Side-chain replacements in a minibinder for a DUF4065 domain-containing protein

Target, a DUF4065 domain-containing protein from Lactobacillaceae: MSMNELSQHILAVGSESKLAVTNLALQKVMYFSIRKYLKEHDPDEFIEEVYDTPFQTWQYGPVVPEIYFKFSVFGSMPIANLGKYKNQYAVFDDEIKKLLQENVFDLVGRSHQQSFWQKNRADGKNIDACYNLSNISDD

Starting minibinder: MELSEEQKKRLVRNVEEFVRDKDLLRPILKHYGFSPEEYDKVHEVVGGSEPFKKFSKKFVESLENDTFDVDEFHEGFIEALKKVRDKVRKKNQ

Predicted starting complex, target first:
Amino acid sequence: MSMNELSQHILAVGSESKLAVTNLALQKVMYFSIRKYLKEHDPDEFIEEVYDTPFQTWQYGPVVPEIYFKFSVFGSMPIANLGKYKNQYAVFDDEIKKLLQENVFDLVGRSHQQSFWQKNRADGKNIDACYNLSNISDD
Amino acid sequence: MELSEEQKKRLVRNVEEFVRDKDLLRPILKHYGFSPEEYDKVHEVVGGSEPFKKFSKKFVESLENDTFDVDEFHEGFIEALKKVRDKVRKKNQ
């Protein structure tokens, strides 16, 4: 299990639902899907194996850098990849569909309300700090 | 993967912008372990460099042949950047 596989699953859910997935939206949907899981479950082997590379505190909220750079070829346009659905990520499907229908900048604003982001980015700070699972679920 | 002609044009334009704009390029250089002293020199030379020309040819061919793969593209792009960095480092020795 991996963050890369989760990203492919999100793209597949988006494709099946006819919902566009930009690079920024992908990052926020990954973040808030994991956060909801952590609010509803204690950390377990499943989510720890999924979270193999961390989010970092970027200007527009939490981003997984390797996944962001991989899809940067699409710029701001929807990612053309159809993704790959895997049943082991089906627990995220309802939240993924909900988040993909939200305004991505509202999601960015919501991520900015968390103390870990604010500690590293607010007031002109420009620190790219790695989230751990506790940071994602806090506040 | 299969892309429309408009999508192919946008991908080419996005790569050109990414390489031309130092503010777009610097974050990826930082992530992959380039030193800050290298950013300006790599940016200055990458667009005309042989490693990037070879990468760009393969990229364009993959679009024309409907064989574009984002993982192969990303790996090739990073490899080209590292080859440019290695040349910059040798000239500074």
């Amino acid at each position: 299990m991996s963050m890369n596989e989760l990203s492919q699953h999100i793209l597949a859910v988006g494709s099946e639902s006819k919902l566009a997935v930009t690079n920024l939206a992908l990052q926020k949907v990954m973040y808030f899907s994991i956060r909801k899981y952590l609010k509803e479950h204690d950390p377990d082997e499943f989510i720890e194996e999924v979270y193999d590379t961390p989010f970092q505190t970027w200007q527009y909220g939490p981003v997984v850098p390797e996944i962001y750079f991989k899809f940067s070829v699409f710029g701001s346009m929807p990612i053309a990849n159809l993704g790959k659905y895997k049943n082991q990520y089906a627990v995220f499907d309802d939240e993924i569909k909900k988040l993909l229908q939200e305004n991505v900048f509202d999601l960015v604003g919501r991520s900015h309300q968390q103390s870990f982001w604010q500690k590293n980015r607010a007031d002109g700070k420009n620190i790219d700090a790695c989230y751990n699972l506790s940071n994602i679920s806090d506040d | 993967m299969e892309l429309s002609e408009e999508q192919k044009k946008r991908l080419v334009r996005n790569v050109e912008e990414f390489v031309r704009d130092k503010d777009l390029l610097r974050p990826i250089l930082k992530h992959y372990g380039f030193s800050p002293e290298e950013y300006d020199k790599v940016h200055e030379v990458v667009g005309g460099s042989e490693p990037f020309k070879k990468f760009s040819k393969k990229f364009v061919e993959s679009l024309e042949n409907d064989t574009f793969d984002v993982d192969e593209f990303h790996e090739g792009f990073i490899e080209a950047l590292k080859k440019v960095r290695d040349k910059v480092r040798k000239k500074n020795q």

All structures and all changes in binding described here are computed predictions, not measurements.

1. The first variant makes two replacements in the binder, L11I and F68I. L11, in helix 1, packs against target V73, F74 and M77, and the loop residue F68 also touches target V73. The model expects binding to fall sharply. The binder adopts another pose, with I11 against target E66 and F69, and I68 against target F69. Both sites remain hydrophobic, which suggests that shape matters as well as greasiness around target V73.

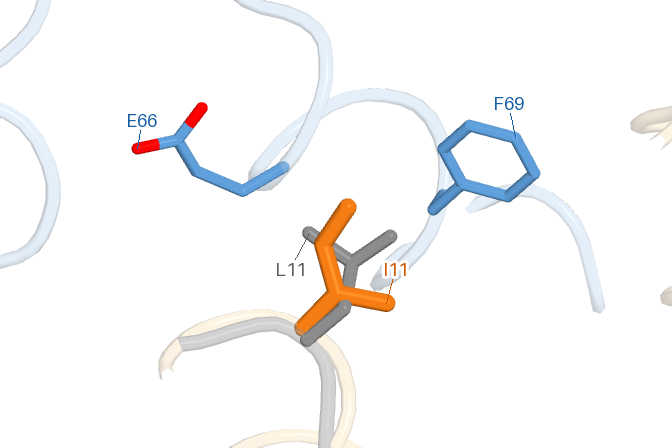
L11I near target E66 and F69, with the old binder laid onto the new pose; the old side chain is gray, the new one orange and target residues blue. Here and below, any dashes link polar atoms that lie close in one sampled model; the text follows the consensus of the predictions, so the two can differ.

2. M1F and F68L alter the binder's first residue, which lies on target A80 and N81, and the ring that meets target V73. Predicted affinity worsens. In a different pose, F1 lies against target W58 and Y68, while L68 has no lasting contact. The smaller leucine may be unable to stand in for the ring, though the new phenylalanine could also favor the move.

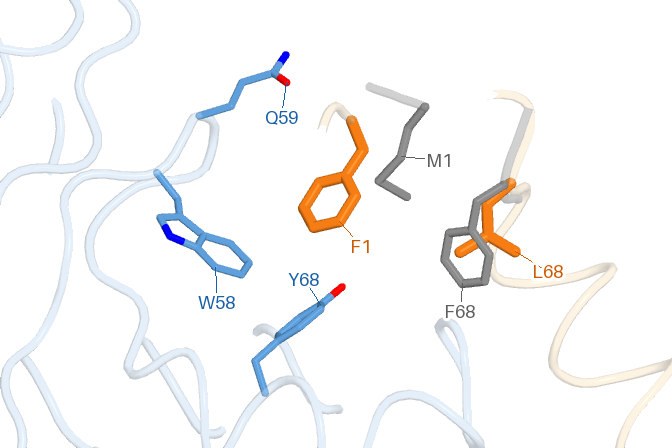
M1F and F68L with target W58, Q59 and Y68, the old binder laid onto the new pose.

3. L3F enlarges a binder loop residue that only grazes target A80, and P27D puts an acid in helix 2, where proline rests on target F69. The computed consequence for complex formation is a loss. F3 packs against target F74 and A80, and D27 still touches F69. These contacts do not explain the loss, but a carboxylate may be poorly suited to a site beside an aromatic ring.

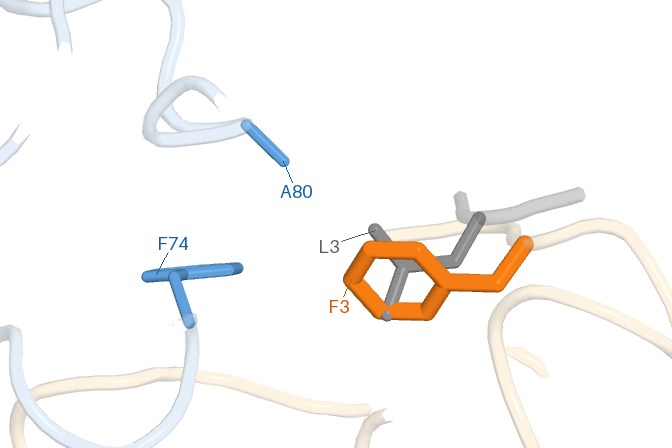
L3F with target F74 and A80.

4. I28V shortens a helix 2 side chain that lies on target F69, and F68Y adds a hydroxyl to the binder ring touching target V73. According to the model, the pair likely diminishes binding greatly. The pose shifts: V28 keeps its contact, but Y68 only brushes target V73 and F74, and binder L11 leaves target M77. The hydroxyl may be hard to accommodate, or valine may cover F69 less well.

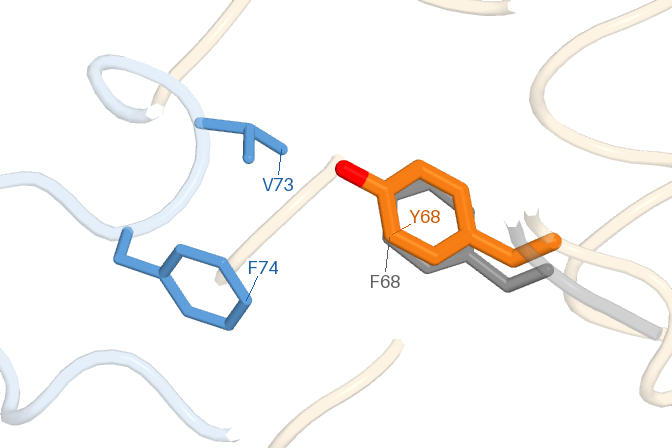
F68Y with target V73 and F74.

5. Q7F and V70Y introduce two rings into the binder. Q7, in helix 1, touches target M77, and V70, in helix 5, sits against target K70 and F71. Binding is expected to drop steeply. F7 adds target F74 and A80 to its contacts, and Y70 adds target V73, F74 and N81. Elsewhere, binder L11 loses target M77, binder F68 loses target V73, and binder K30 loses its salt bridge to target D128. The added bulk appears to gain local contact at the expense of the wider fit.

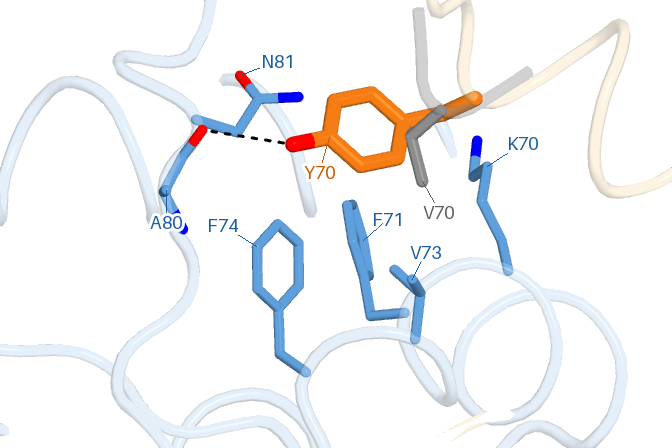
V70Y with target K70, F71, V73, F74, A80 and N81.

6. P27E replaces the binder proline on target F69, and F73L replaces a helix 5 ring that packs against target V73. Predicted affinity is much worse. The pose shifts, E27 finds no stable partner, and L73 scarcely reaches V73. Binder L11 and F59 also lose contacts, and binder N14 loses its hydrogen bond to the backbone of target F74. Repulsion between E27 and target D128 and thinner packing around target V73 are both plausible causes.

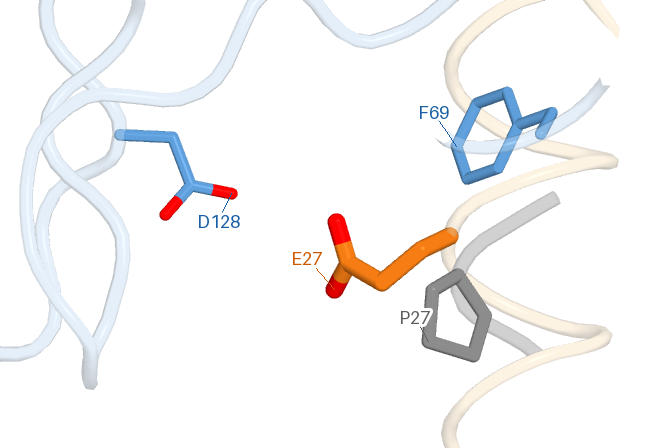
P27E with target F69 and D128.

7. V70F and H74M both lie in binder helix 5, where valine touches target K70 and F71 and histidine touches target F69 and K70. The modelled result is a loss of binding. F70 extends to target F74 and N81, but M74 only skims target K70. Despite a few new contacts elsewhere, binder L11 leaves target V73 and the bridge from binder K30 to target D128 breaks. A ring at position 70 again seems to disturb the fit, and methionine may be a poor substitute for the flat imidazole.

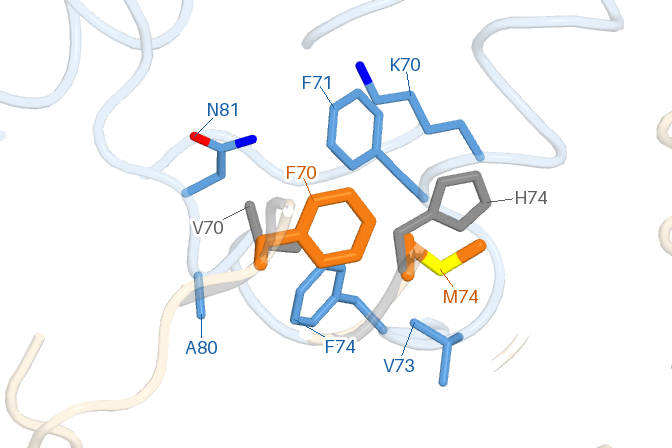
V70F and H74M with target K70, F71, V73, F74, A80 and N81, the old binder laid onto the new pose.

8. I28T and F68I change binder residues that pack against target F69 and V73, respectively. The model indicates that they likely weaken binding severely. T28 still meets F69, although with a smaller, more polar side chain, and I68 makes no persistent contact. Every variant lacking F68 has lost ground, which suggests that this ring matters, but each has carried a second replacement.

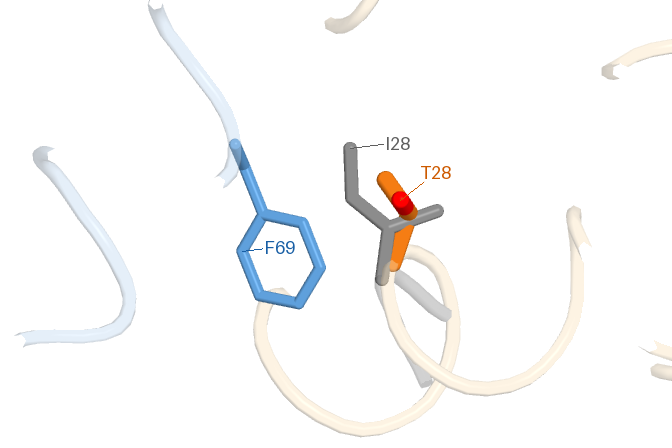
I28T with target F69.

9. L11A trims the binder leucine lying on target V73, F74 and M77, and F73Y adds a hydroxyl to a binder ring on target V73. The model expects binding to fall. In a different pose, A11 touches target F69, while Y73 hydrogen-bonds to the backbone of F69 and packs against target S72 and V73. The new bond apparently cannot make up for the rearrangement, and alanine is probably too short to span the patch that leucine covered.

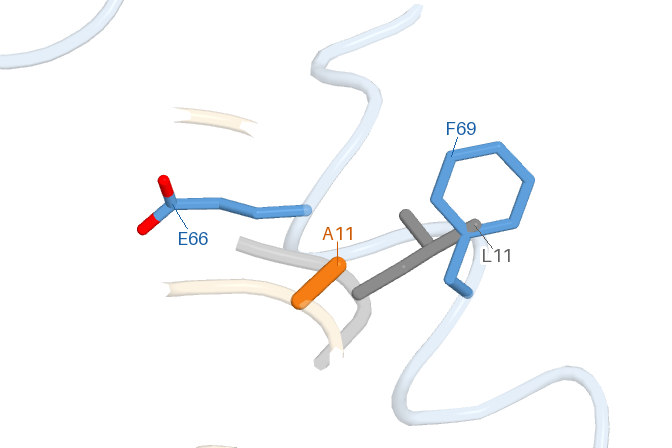
L11A with target E66 and F69, the old binder laid onto the new pose.

10. V70M lengthens the binder side chain on target K70 and F71, and H74G removes the one on target F69 and K70. Predicted affinity worsens greatly. The model cannot place the binder with confidence, so no new contacts can be assigned. Glycine both removes packing surface and tends to destabilize helices, which may contribute, as may the longer side chain at position 70.

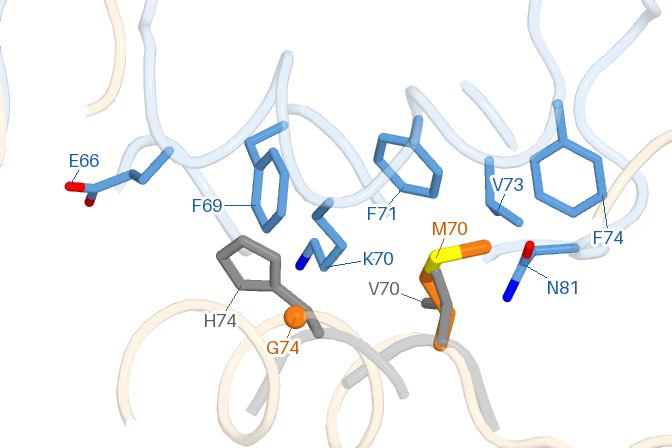
V70M and H74G with target E66, F69, K70, F71, V73, F74 and N81.

11. P27K and H31Y lie one turn apart in binder helix 2. Both old residues touch target F69, and H31 also touches target P65. The computed consequence is a gain in binding, and this variant becomes the parent sequence. K27 packs against target W58 and F69 and takes over the salt bridge to target D128 from binder K30, despite the like charge of target R121 nearby. Y31 adds target E66, and binder L24 and Y32 also gain contacts. Lysine plausibly suits this site because its hydrocarbon stem can lie on rings while its amine reaches a carboxylate, which would repel the acids tried earlier.

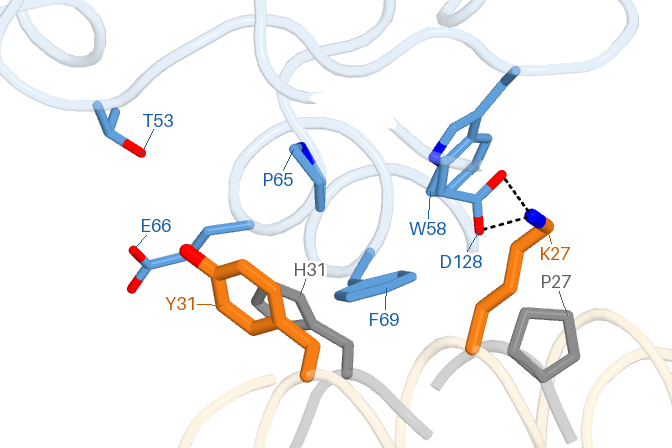
P27K and H31Y with target T53, W58, P65, E66, F69 and D128.

12. N14F and F18N exchange two residues of binder helix 1. N14 hydrogen-bonds to the backbone of target V73 and F74, and F18 packs against target S72. By the model's account, the exchange likely diminishes binding. F14 touches target V73 and G75 but cannot form those bonds, and N18 hardly reaches S72. Binder L24 also loses target Y68, and binder F59 loses target V73. The composition is unchanged, so the placement of amide and ring seems to be what counts.

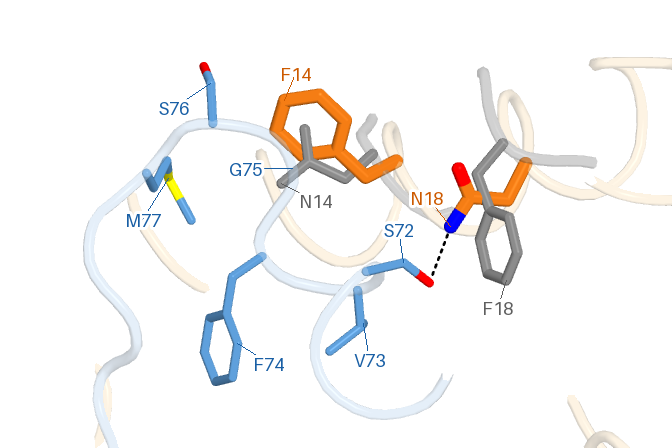
N14F and F18N with target S72, V73, F74, G75, S76 and M77.

13. Q7E charges the binder glutamine on target M77, and Y31H restores histidine where tyrosine touches target P65, E66 and F69. Binding is expected to hold about level, and the parent sequence is kept. E7 still meets M77, and H31 retains P65 and F69. Tyrosine thus looks dispensable, pointing to K27 as the main source of the earlier gain, unless Q7E masks a loss.

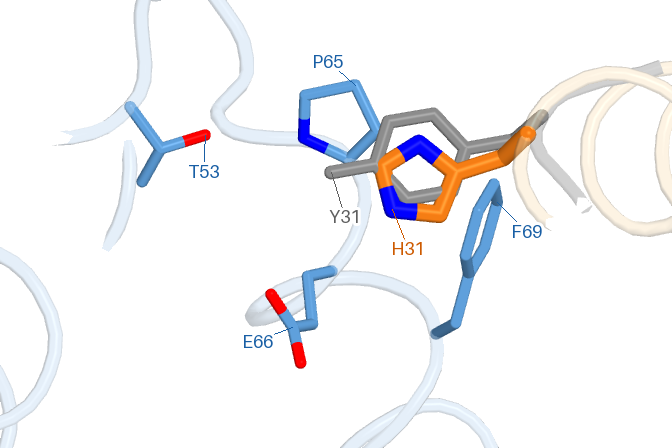
Y31H with target T53, P65, E66 and F69.

14. L11M and I28L are conservative replacements of binder residues that pack against target V73, F74 and M77 and against target F69, respectively. Predicted affinity improves, and the variant becomes the new parent sequence. Both residues keep the same partners. Binder F18 gains target F69, while binder L24 and Y32 lose it. The contacts offer no clear explanation, and neither replacement can take sole credit. Flexible methionine and helix-favoring leucine may simply settle better than the shorter or β-branched residues tried at these sites.

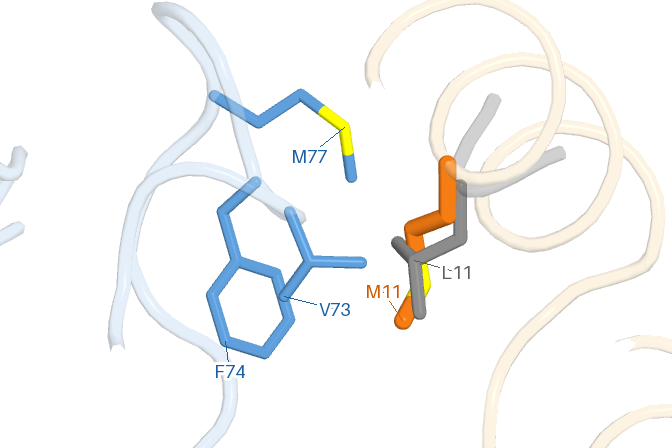
L11M with target V73, F74 and M77.

15. N14D converts the binder amide bonded to the backbone of target V73 and F74 into an acid, and L28Y replaces the leucine on target F69. The modelled effect on complex formation is a loss, so the parent sequence stands. D14 bonds instead to the backbone of target G75, and Y28 remains on F69. Binder M11 loses target M77, and binder L24 loses target W58 and Y68. Aspartate cannot donate hydrogen bonds to backbone carbonyls as asparagine can, and the larger tyrosine may displace helix 2.

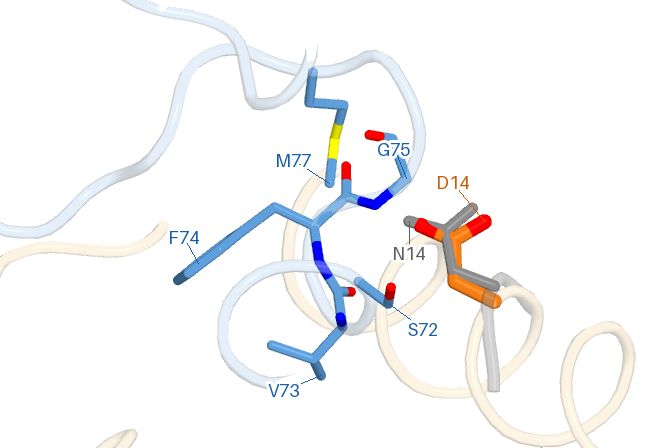
N14D with target S72, V73, F74, G75 and M77.

16. K54A removes a charge from binder helix 4 that has no regular target partner, and D71E lengthens the helix 5 acid paired with target K70. The model suggests that these likely have little effect on binding, and neither is retained. A54 stays clear of the target, while E71 keeps the salt bridge and also packs against K70. A flexible lysine can presumably meet an acid of either length.

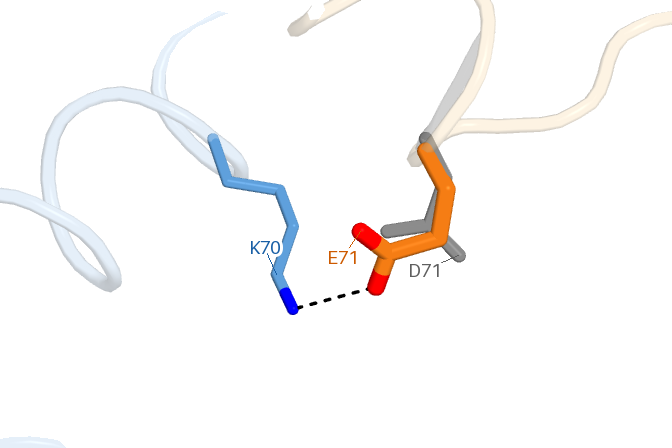
D71E with target K70.

17. R10Q neutralizes a binder helix 1 residue lying on target M77, and D71E again alters the partner of target K70. The model expects binding to hold, leaving the parent sequence in place. Q10 still packs against M77, and E71 behaves as before. The arginine seems to contribute through its aliphatic portion more than its charge.

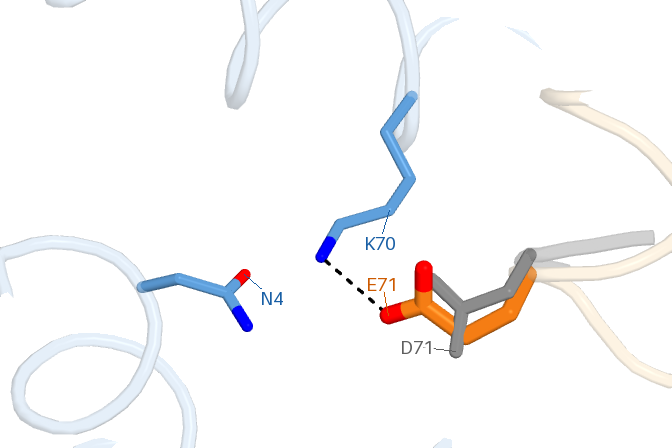
D71E with target N4 and K70.

18. M1E changes the binder residue on target A80 and N81, and R10P changes the one on target M77. Predicted affinity is roughly maintained, and the replacements are not carried forward. E1 only grazes target A80, N81 and L82. P10 touches target M77, but binder Q7 and M11 no longer do. Proline usually strains a helix, and the contacts do not explain its tolerance here, though this edge of the interface may contribute little.

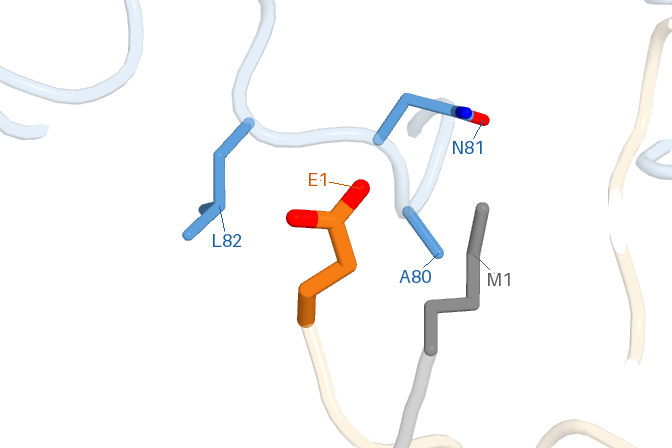
M1E with target A80, N81 and L82, the old binder laid onto the new pose.

The best design overall is variant 14, which carries L11M, P27K, I28L and H31Y. It is predicted to bind better than the starting design, and its interface is modelled with confidence.

Final sequence: MELSEEQKKRMVRNVEEFVRDKDLLRKLLKYYGFSPEEYDKVHEVVGGSEPFKKFSKKFVESLENDTFDVDEFHEGFIEALKKVRDKVRKKNQ

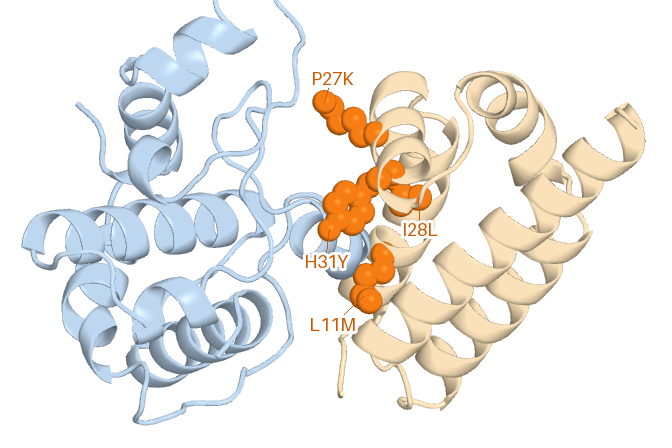
The final complex, with the target pale blue, the binder pale orange and side chains that differ from the start as orange spheres.

The predictions favor a binder that closely covers the target's helical face from P65 to F74, especially F69 and V73. Around target V73, they favor methionine at binder position 11 and phenylalanines at 68 and 73, supported by V15 and F59, with asparagine at 14 to hydrogen-bond to the target backbone. Around target F69, they favor binder F18, leucine at 28, histidine at 74 and either tyrosine or histidine at 31. Lysine at binder position 27 joins this patch to target W58 and D128. At target K70, the preference is for a compact valine at binder position 70, with either acid serving at 71. Binder positions 1, 7, 10 and 54 appear more tolerant, although the variants with phenylalanine at 1 or 7 lose ground.

The predictions disfavor acids at binder position 27, loss of the amide at 14, bulk at 70, short or β-branched residues at 11, smaller residues or tyrosine at 28, and replacement of F68, F73 or H74. Because all replacements come in pairs, these preferences are inferred from patterns across variants. Throughout, extra contacts at one site do not bring better predicted binding when they come with a disturbed fit across the central hydrophobic patch.